# A minibinder's interface with a Roadblock/LAMTOR2 domain protein

The starting design is a helical minibinder of 64 residues that sits against a Roadblock/LAMTOR2 domain-containing protein from Myxococcota. All structures and effects described here are predictions from models, and none has been checked by experiment.

Target sequence: MNLKVVNQLLAEVEDGLMGGLAASDVFSKSSGMSVAGIRSSPKACALFNILCERIMETIKKSGLPVPDYLNETMLRLGDEGVVMIVVVDLTDKYRWGMAVDCSKAQLGILVSVVLPDIKPRLREALR

Starting binder sequence: SNESPAEREIRELVELGKQNKVFRGFMIRYLKKIIALPEDTPNPFGLNRSDAKEALRRLEALNQ

Structure prediction before any mutation:
Amino acid sequence: MNLKVVNQLLAEVEDGLMGGLAASDVFSKSSGMSVAGIRSSPKACALFNILCERIMETIKKSGLPVPDYLNETMLRLGDEGVVMIVVVDLTDKYRWGMAVDCSKAQLGILVSVVLPDIKPRLREALR
Amino acid sequence: SNESPAEREIRELVELGKQNKVFRGFMIRYLKKIIALPEDTPNPFGLNRSDAKEALRRLEALNQ
Repeated sequence: MNLKVVNQLLAEVEDGLMGGLAASDVFSKSSGMSVAGIRSSPKACALFNILCERIMETIKKSGLPVPDYLNETMLRLGDEGVVMIVVVDLTDKYRWGMAVDCSKAQLGILVSVVLPDIKPRLREALR
Repeated sequence: SNESPAEREIRELVELGKQNKVFRGFMIRYLKKIIALPEDTPNPFGLNRSDAKEALRRLEALNQ
């Protein structure tokens, strides 16, 4: 694990989203403890873990023939989806969560450009 | 303005790249990827391969 690189990558996300990153954490799936973050929130990390568990519980109960794990969760909240919550399943131990102000950050840039570039680099740094 | 939608998108991407070196880096890496994809692959900027190549050229020129 290279926490200097993890922190550098989070700073790149913040800079690339032009002020639209409200908060972000890389955190433990088991404990909810953040190992790196920008405006870190223990409350948000705990929320993200509960959210992912409840989503998967609901999908499992549905009986749908779909994979039994979340890869990414993206929620548009508020009028016009002004806030977006993103939770990424990075490794077997860590999730990456963020809250995004969509009035400042462009959704297409985040989803199609920034996330695909940063995810493999974060996974490597967390080994 | 008589600017096409694609010309406008390229201009706006380049302007953001002038203002933000980190965004410029993200976009250069991304544009290289989509230029390698099959023609007519959808993207969030609505750029065909020719327009993506032009955007890439102008963004890379900012690194001079």

Binder helix 2 supplies most of the interface. Its V22 lies against target E12 and D15, F23 against target M18 and I109, and F26 among target E12, G16, V114, D117 and I118. Further along, M27 meets target V113, and Y30 covers target S112 and V113. Binder R29 forms a salt bridge with target D117, close to the positive charge of target R121.

Outside that helix, binder L16 touches target M18, and binder N20 hydrogen-bonds to the backbone of target D15. A later binder loop sets P44 against target G108 and S112, and F45 against target I109 and V113. This design is the current lead at the outset. Every change is made in the binder.

## Helix 2 and its neighbouring loops

The first design carries N20S+F26L and is predicted to be strongly deleterious. In the current lead, loop residue N20 bonds to the backbone of target D15, while the F26 ring reaches nonpolar target V114 and I118. The variant has no reliable placement on the target, so its new contacts are unknown. Serine may be too short for the bond, and leucine may fill the ring's space poorly, but the pair does not separate these effects.

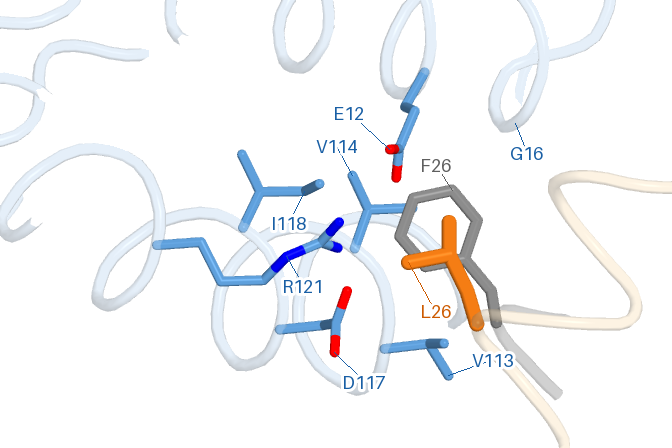
F26L is shown among target E12, G16, V114, D117 and I118, with the old side chain gray, the new one orange and target residues blue. The close-ups each come from a single predicted structure, whose polar contacts are dashed; the text counts only contacts that most of the models share.

With Y30S, in helix 2, predicted binding is reduced. Tyrosine spreads a broad ring over target S112 and V113, whereas serine keeps a hydroxyl but has little surface to bury. Lost coverage is a plausible cause, although the variant's position is too uncertain to show it.

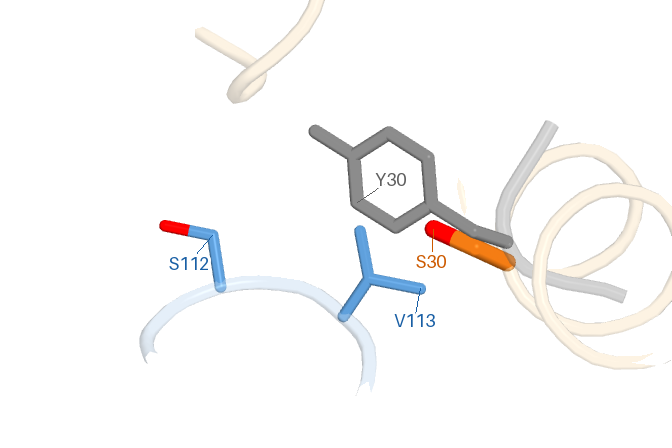
Y30S is shown beside target S112 and V113.

N20M+V22R greatly reduces predicted binding. Methionine cannot donate the side-chain hydrogen bond that N20 offers the backbone of target D15. Arginine might seem suited to acidic target E12 and D15, but it is much longer than the valine lying against them. No dependable complex emerges to show which change is at fault, and the starting design remains the current lead.

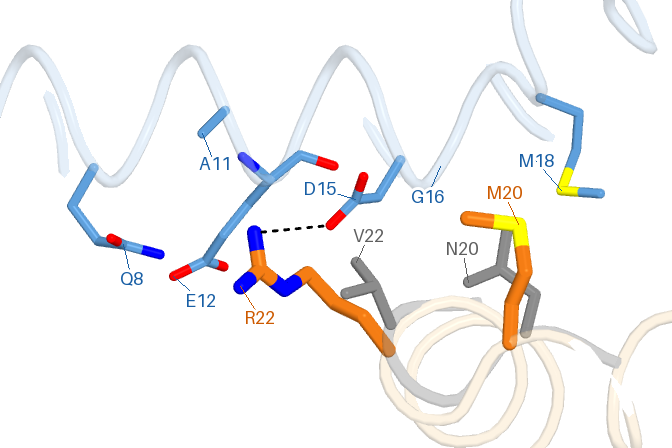
V22R and N20M appear with nearby target residues, including E12, D15, G16 and M18.

V22T+F45W greatly improves predicted binding. Near the start of helix 2, threonine keeps valine's contacts with target E12 and D15 and adds target G16. It has a similar branched shape, with a hydroxyl that may better suit these acidic surroundings. In the loop, tryptophan touches target I109 but gives up phenylalanine's contact with target V113. Neither change can take the credit alone, and both are carried into the new lead.

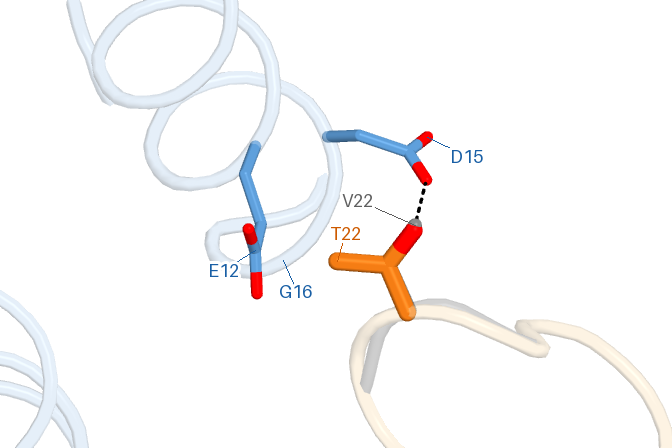
V22T is shown against target E12, D15 and G16.

On this background, T22H is predicted to be deleterious. Histidine still meets target E12 and D15 but loses target G16, while binder N20 gains some packing against target D15. The imidazole ring may fit less closely here than a small branched side chain. The current lead keeps T22.

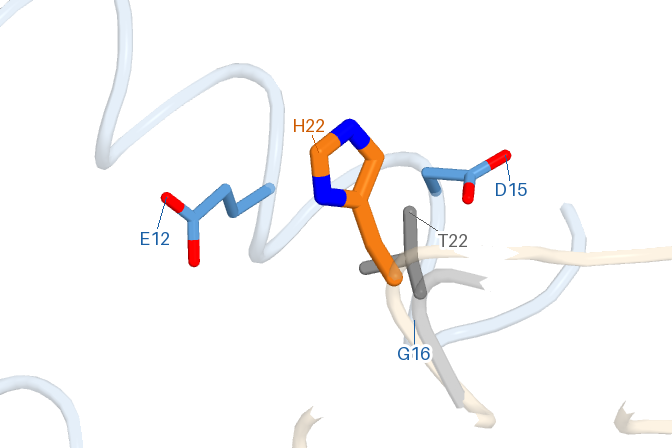
T22H is shown with target E12, D15 and G16.

## Helix 1 and the edges of the interface

E12K+L16M, both in helix 1, is predicted to be beneficial. Binder position 12 makes no lasting contact with the target as either glutamate or lysine, and M16 rests on target M18 as leucine does. These contacts do not explain the gain. Methionine's flexibility or the charge reversal could contribute. Both changes join V22T+F45W in the current lead.

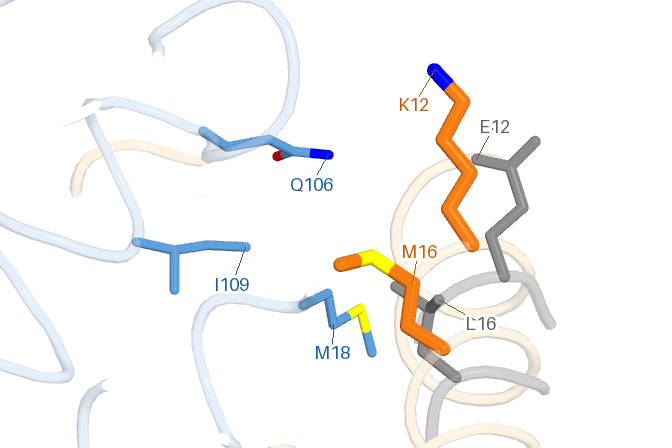
The binder changes L16M and E12K are shown with target M18, Q106 and I109.

For K33H+W45M, predicted binding is sharply reduced. K33, in helix 2, only grazes target P116, and histidine instead brushes target S112. Loop residue W45 has no persistent target contact in the current lead, and methionine just reaches target Q106. Such marginal contacts leave the size of the loss unexplained. Neither change is kept.

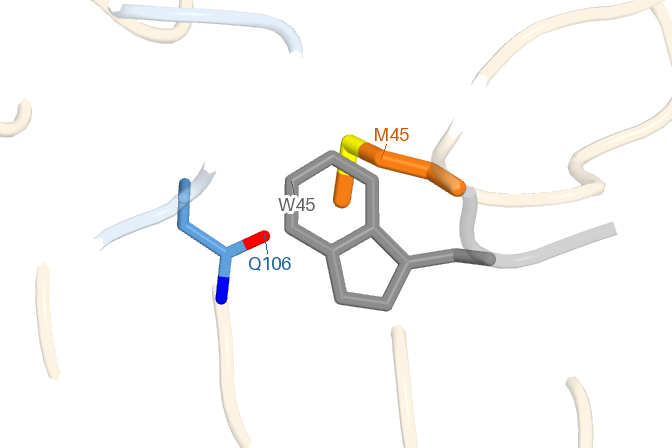
W45M is shown near target Q106, with the old binder superimposed on the new pose.

## The nonpolar and charged contacts of helix 2

The design with F23V+R29M is predicted to be strongly deleterious. In the current lead, F23 lies against hydrophobic target M18 and I109, and R29 now forms salt bridges with target E12 as well as D117. Valine has less reach than the ring, and methionine lacks arginine's charge. Either loss could matter, and the variant cannot be placed reliably.

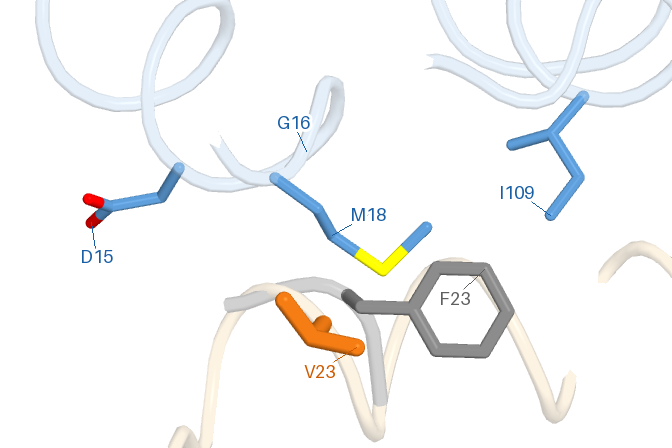
F23V is shown with target D15, G16, M18 and I109.

Predicted binding is reduced by F26L+W45F. Leucine retains contact with target D117 but loses the ring's contacts with target E12, G16, V114 and I118. Binder T22 also loses target G16. In the loop, F45 regains target I109 and V113. The thinner packing around position 26 looks the likelier cause, and the pair is set aside.

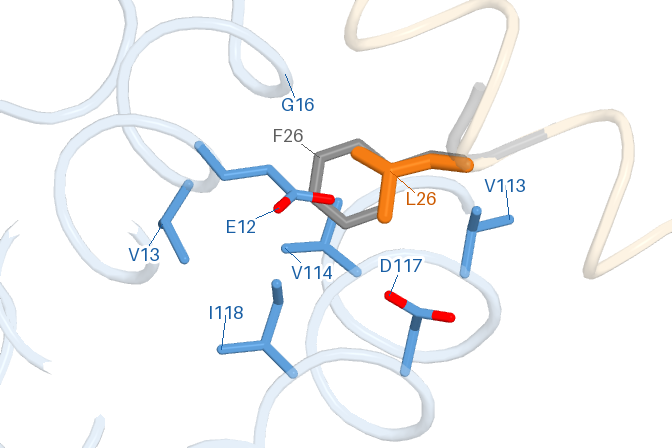
F26L is shown within a target patch that includes E12, G16, V114, D117 and I118.

R29H alone greatly reduces predicted binding. Arginine's long, positively charged side chain reaches target E12 and D117, while histidine is shorter and mostly uncharged at neutral pH. The variant has no well-defined bound arrangement. The result suggests that the salt bridges are worth more than any relief from repulsion by target R121.

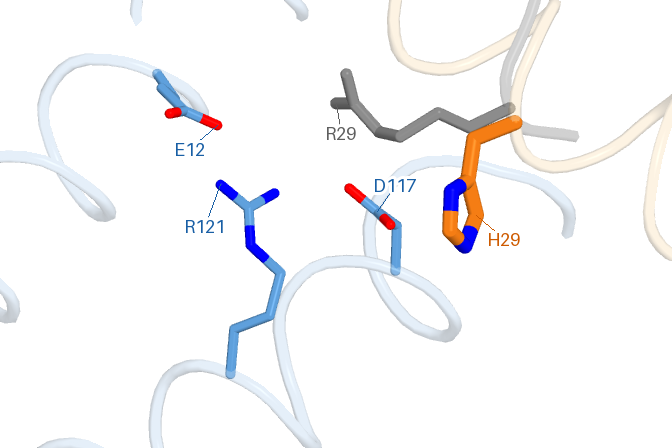
R29H is shown beside target E12, D117 and R121.

N20S+F26L, now applied to the current lead, is again predicted to be strongly deleterious. Here N20 touches target M18 besides bonding to the backbone of target D15, and F26 occupies its original site by target V114 and I118. The shorter replacements give no trustworthy complex. The changes accumulated elsewhere evidently do not make this pair tolerable.

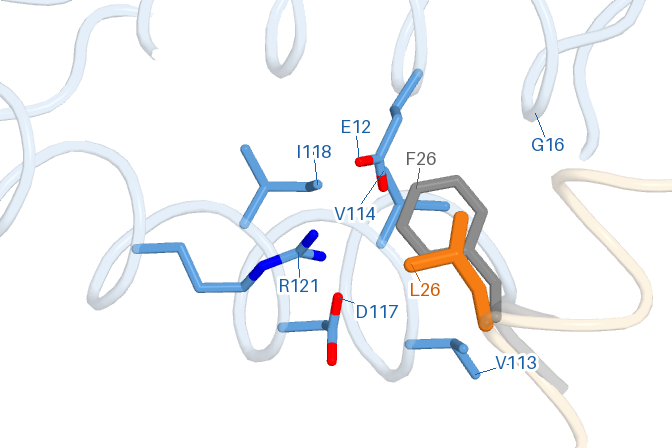
F26L appears with surrounding target residues, including E12, G16, V114, D117 and I118.

With R29V, predicted binding is heavily reduced. Valine can form no salt bridge with target E12 or D117, and its branching near the backbone is less favorable in a helix. Its actual contacts are unresolved. As with histidine, the loss of a long cationic side chain is a reasonable explanation.

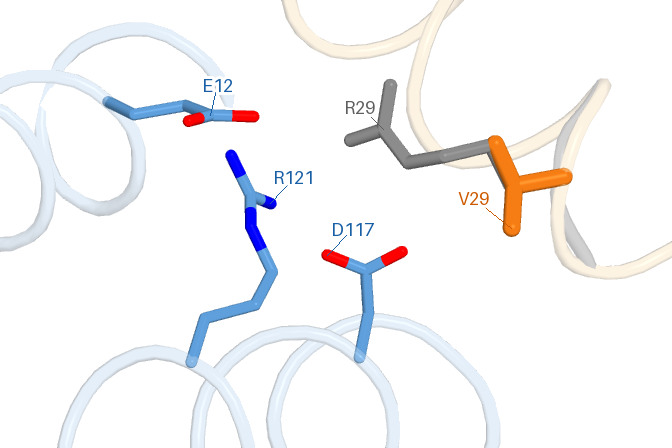
R29V is shown with target E12, D117 and R121, the variant superimposed on the earlier design's pose.

F23Y is predicted to be strongly deleterious. Tyrosine keeps the contacts with target M18 and I109, and it also touches and hydrogen-bonds to target Q106. However, the binder shifts. Its F26 leaves target D117 and I118 and picks up target I109 and V113, while its M27 trades target V113 for I109. Accommodating the extra hydroxyl appears to disturb the seating of helix 2, so a new hydrogen bond can come with a net loss.

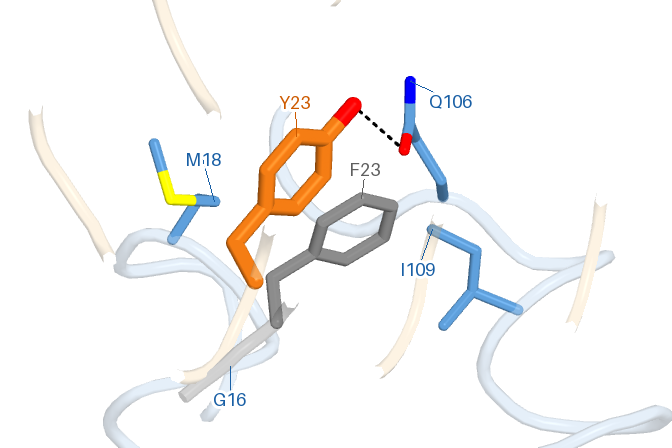
F23Y is shown among target G16, M18, Q106 and I109.

Combining F23V+F26R reduces predicted binding by a large margin. Valine shrinks the side chain facing target M18 and I109. Arginine could in principle pair with target E12 or D117, but it replaces a ring that also lies against nonpolar target V114 and I118. Lost hydrophobic packing is a plausible reading, though no credible placement is available to check it.

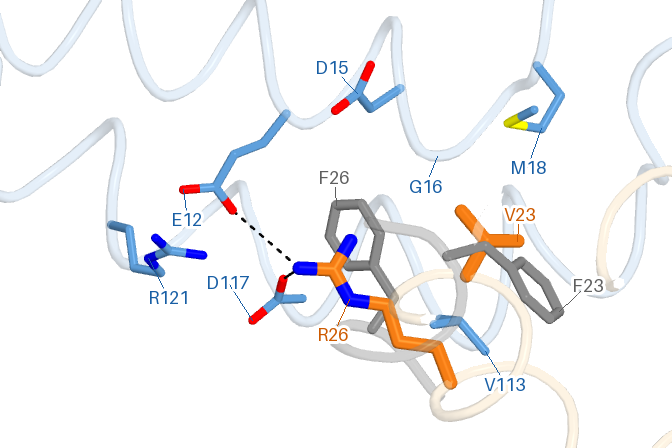
F26R and F23V are shown with target residues including E12, G16, M18, V113 and D117.

For R29F+K33S, the predicted effect is strongly deleterious. Phenylalanine offers bulk but no charge to target E12 and D117, and serine shortens a side chain that only skims target P116. Where this variant sits is uncertain. The single changes at position 29 suggest that losing arginine could suffice, though K33S may contribute.

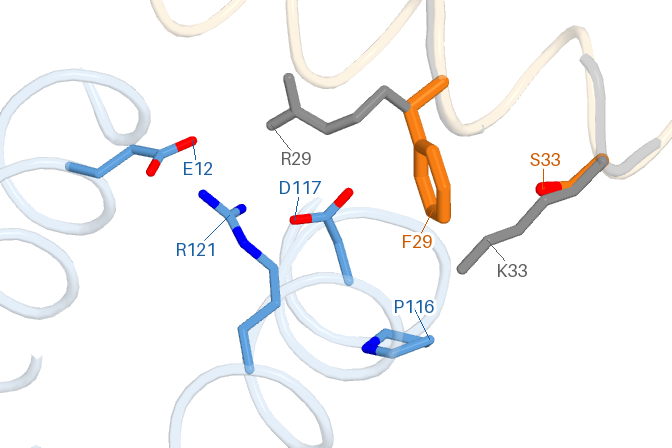
R29F and K33S are shown with target E12, P116, D117 and R121, the variant overlaid on the earlier design's pose.

## The aromatic residues, the loops and helix 3

Y30I+W45V greatly reduces predicted binding. Y30 covers target S112 and V113 in the current lead, while W45 has no stable partner on the target. The replacements yield no reliable complex. Isoleucine may cover that patch less well than a flat ring, which would agree with Y30S, but valine could also alter the loop.

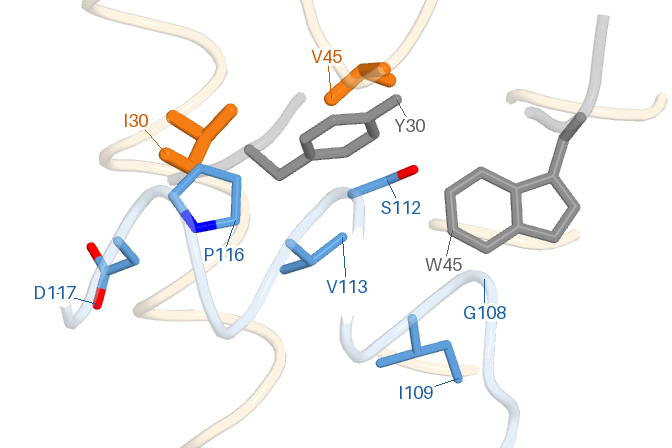
Y30I and W45V appear with target residues including G108, I109, S112 and V113.

The design carrying N20Y+Y30F is predicted to be strongly deleterious. A bulky ring replaces the small loop amide that bonds to the backbone of target D15. Position 30, which faces target S112 and V113, keeps its ring and loses only the hydroxyl. N20Y is the more drastic change chemically, but with the new contacts unknown, Y30F cannot be assumed harmless.

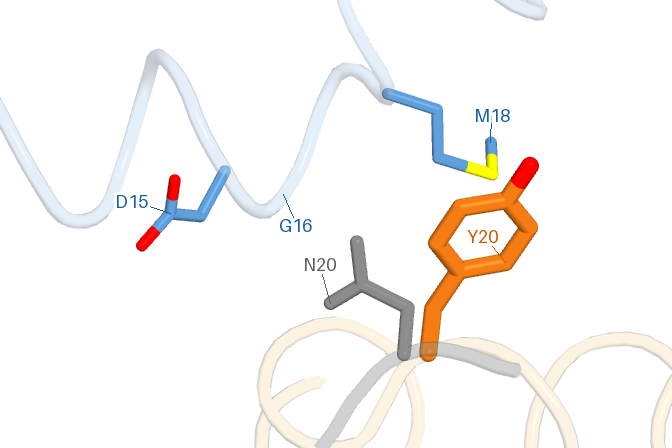
N20Y is shown next to target D15, G16 and M18.

With F26L+A52F, predicted binding is sharply reduced. Leucine touches target D117 and I118 but misses target E12, G16 and V114. Position 52, in helix 3, makes no sustained target contact as either alanine or phenylalanine. An underfilled site at position 26 again fits the result, although F52 might also disturb the binder's own fold. The current lead stands.

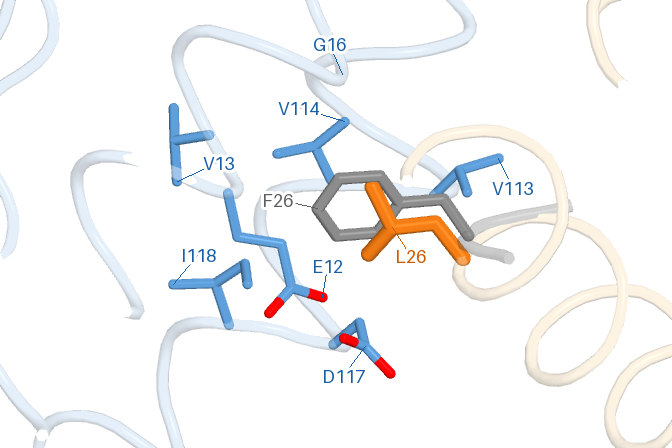
F26L is shown against target residues including E12, G16, V114, D117 and I118.

W45F alone is predicted to be beneficial. Where tryptophan makes no consistent contact, phenylalanine settles against target I109 and V113, and binder M16 gains contact with target I109. The smaller ring seems to fit this hydrophobic patch better, and the design becomes the current lead.

This comparison also clarifies earlier pairs. The loss with F26L+W45F can now be assigned to F26L. The gain with V22T+F45W probably comes from threonine, although that pair is assessed on a different background.

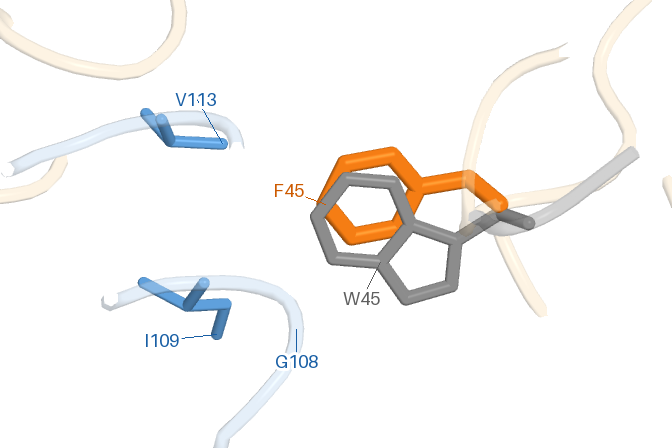
W45F is shown beside target G108, I109 and V113.

## The whole interface

The best design overall differs from the start by E12K+L16M+V22T, with phenylalanine restored at position 45. Its predicted binding is greatly improved over the starting design, and its interface is modelled with confidence.

Final binder sequence: SNESPAEREIRKLVEMGKQNKTFRGFMIRYLKKIIALPEDTPNPFGLNRSDAKEALRRLEALNQ

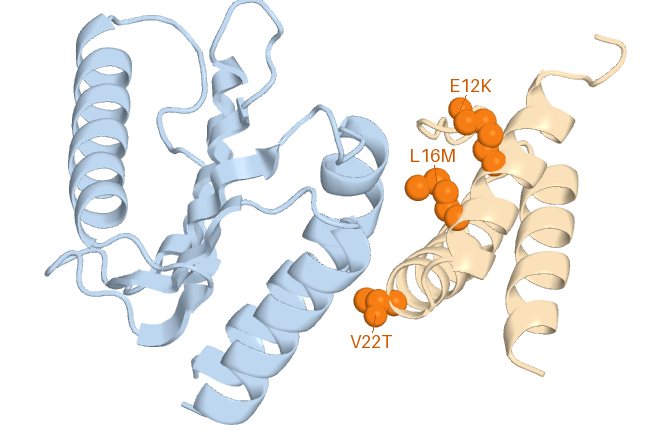
The final complex is shown with the target pale blue, the binder pale orange and the side chains that differ from the start as orange spheres.

The predictions favor an interface carried by the aromatic face of binder helix 2. Position 26 is best served by phenylalanine, which spans the site from target E12 and G16 to V114, D117 and I118. Position 23 favors phenylalanine against target M18 and I109, and position 30 favors tyrosine over target S112 and V113. Beside these rings, arginine at position 29 supplies the length and charge to reach target E12 and D117.

Around that core, the predictions favor a small polar threonine at binder position 22 and phenylalanine at position 45, against target I109 and V113. Binder N20 is worth retaining for its bond to the backbone of target D15, though it is never changed alone. Binder K12 and M16 are supported only as a pair, with M16 lying against target M18, Q106 and I109.

The changes to avoid, by these predictions, are shrinking the rings at binder positions 26 and 30, adding a hydroxyl at 23, removing the arginine at 29, and putting histidine at 22 or tryptophan at 45. Extra bulk or an extra hydrogen bond appears to count for less on this target than side chains that fit while keeping helix 2 in place.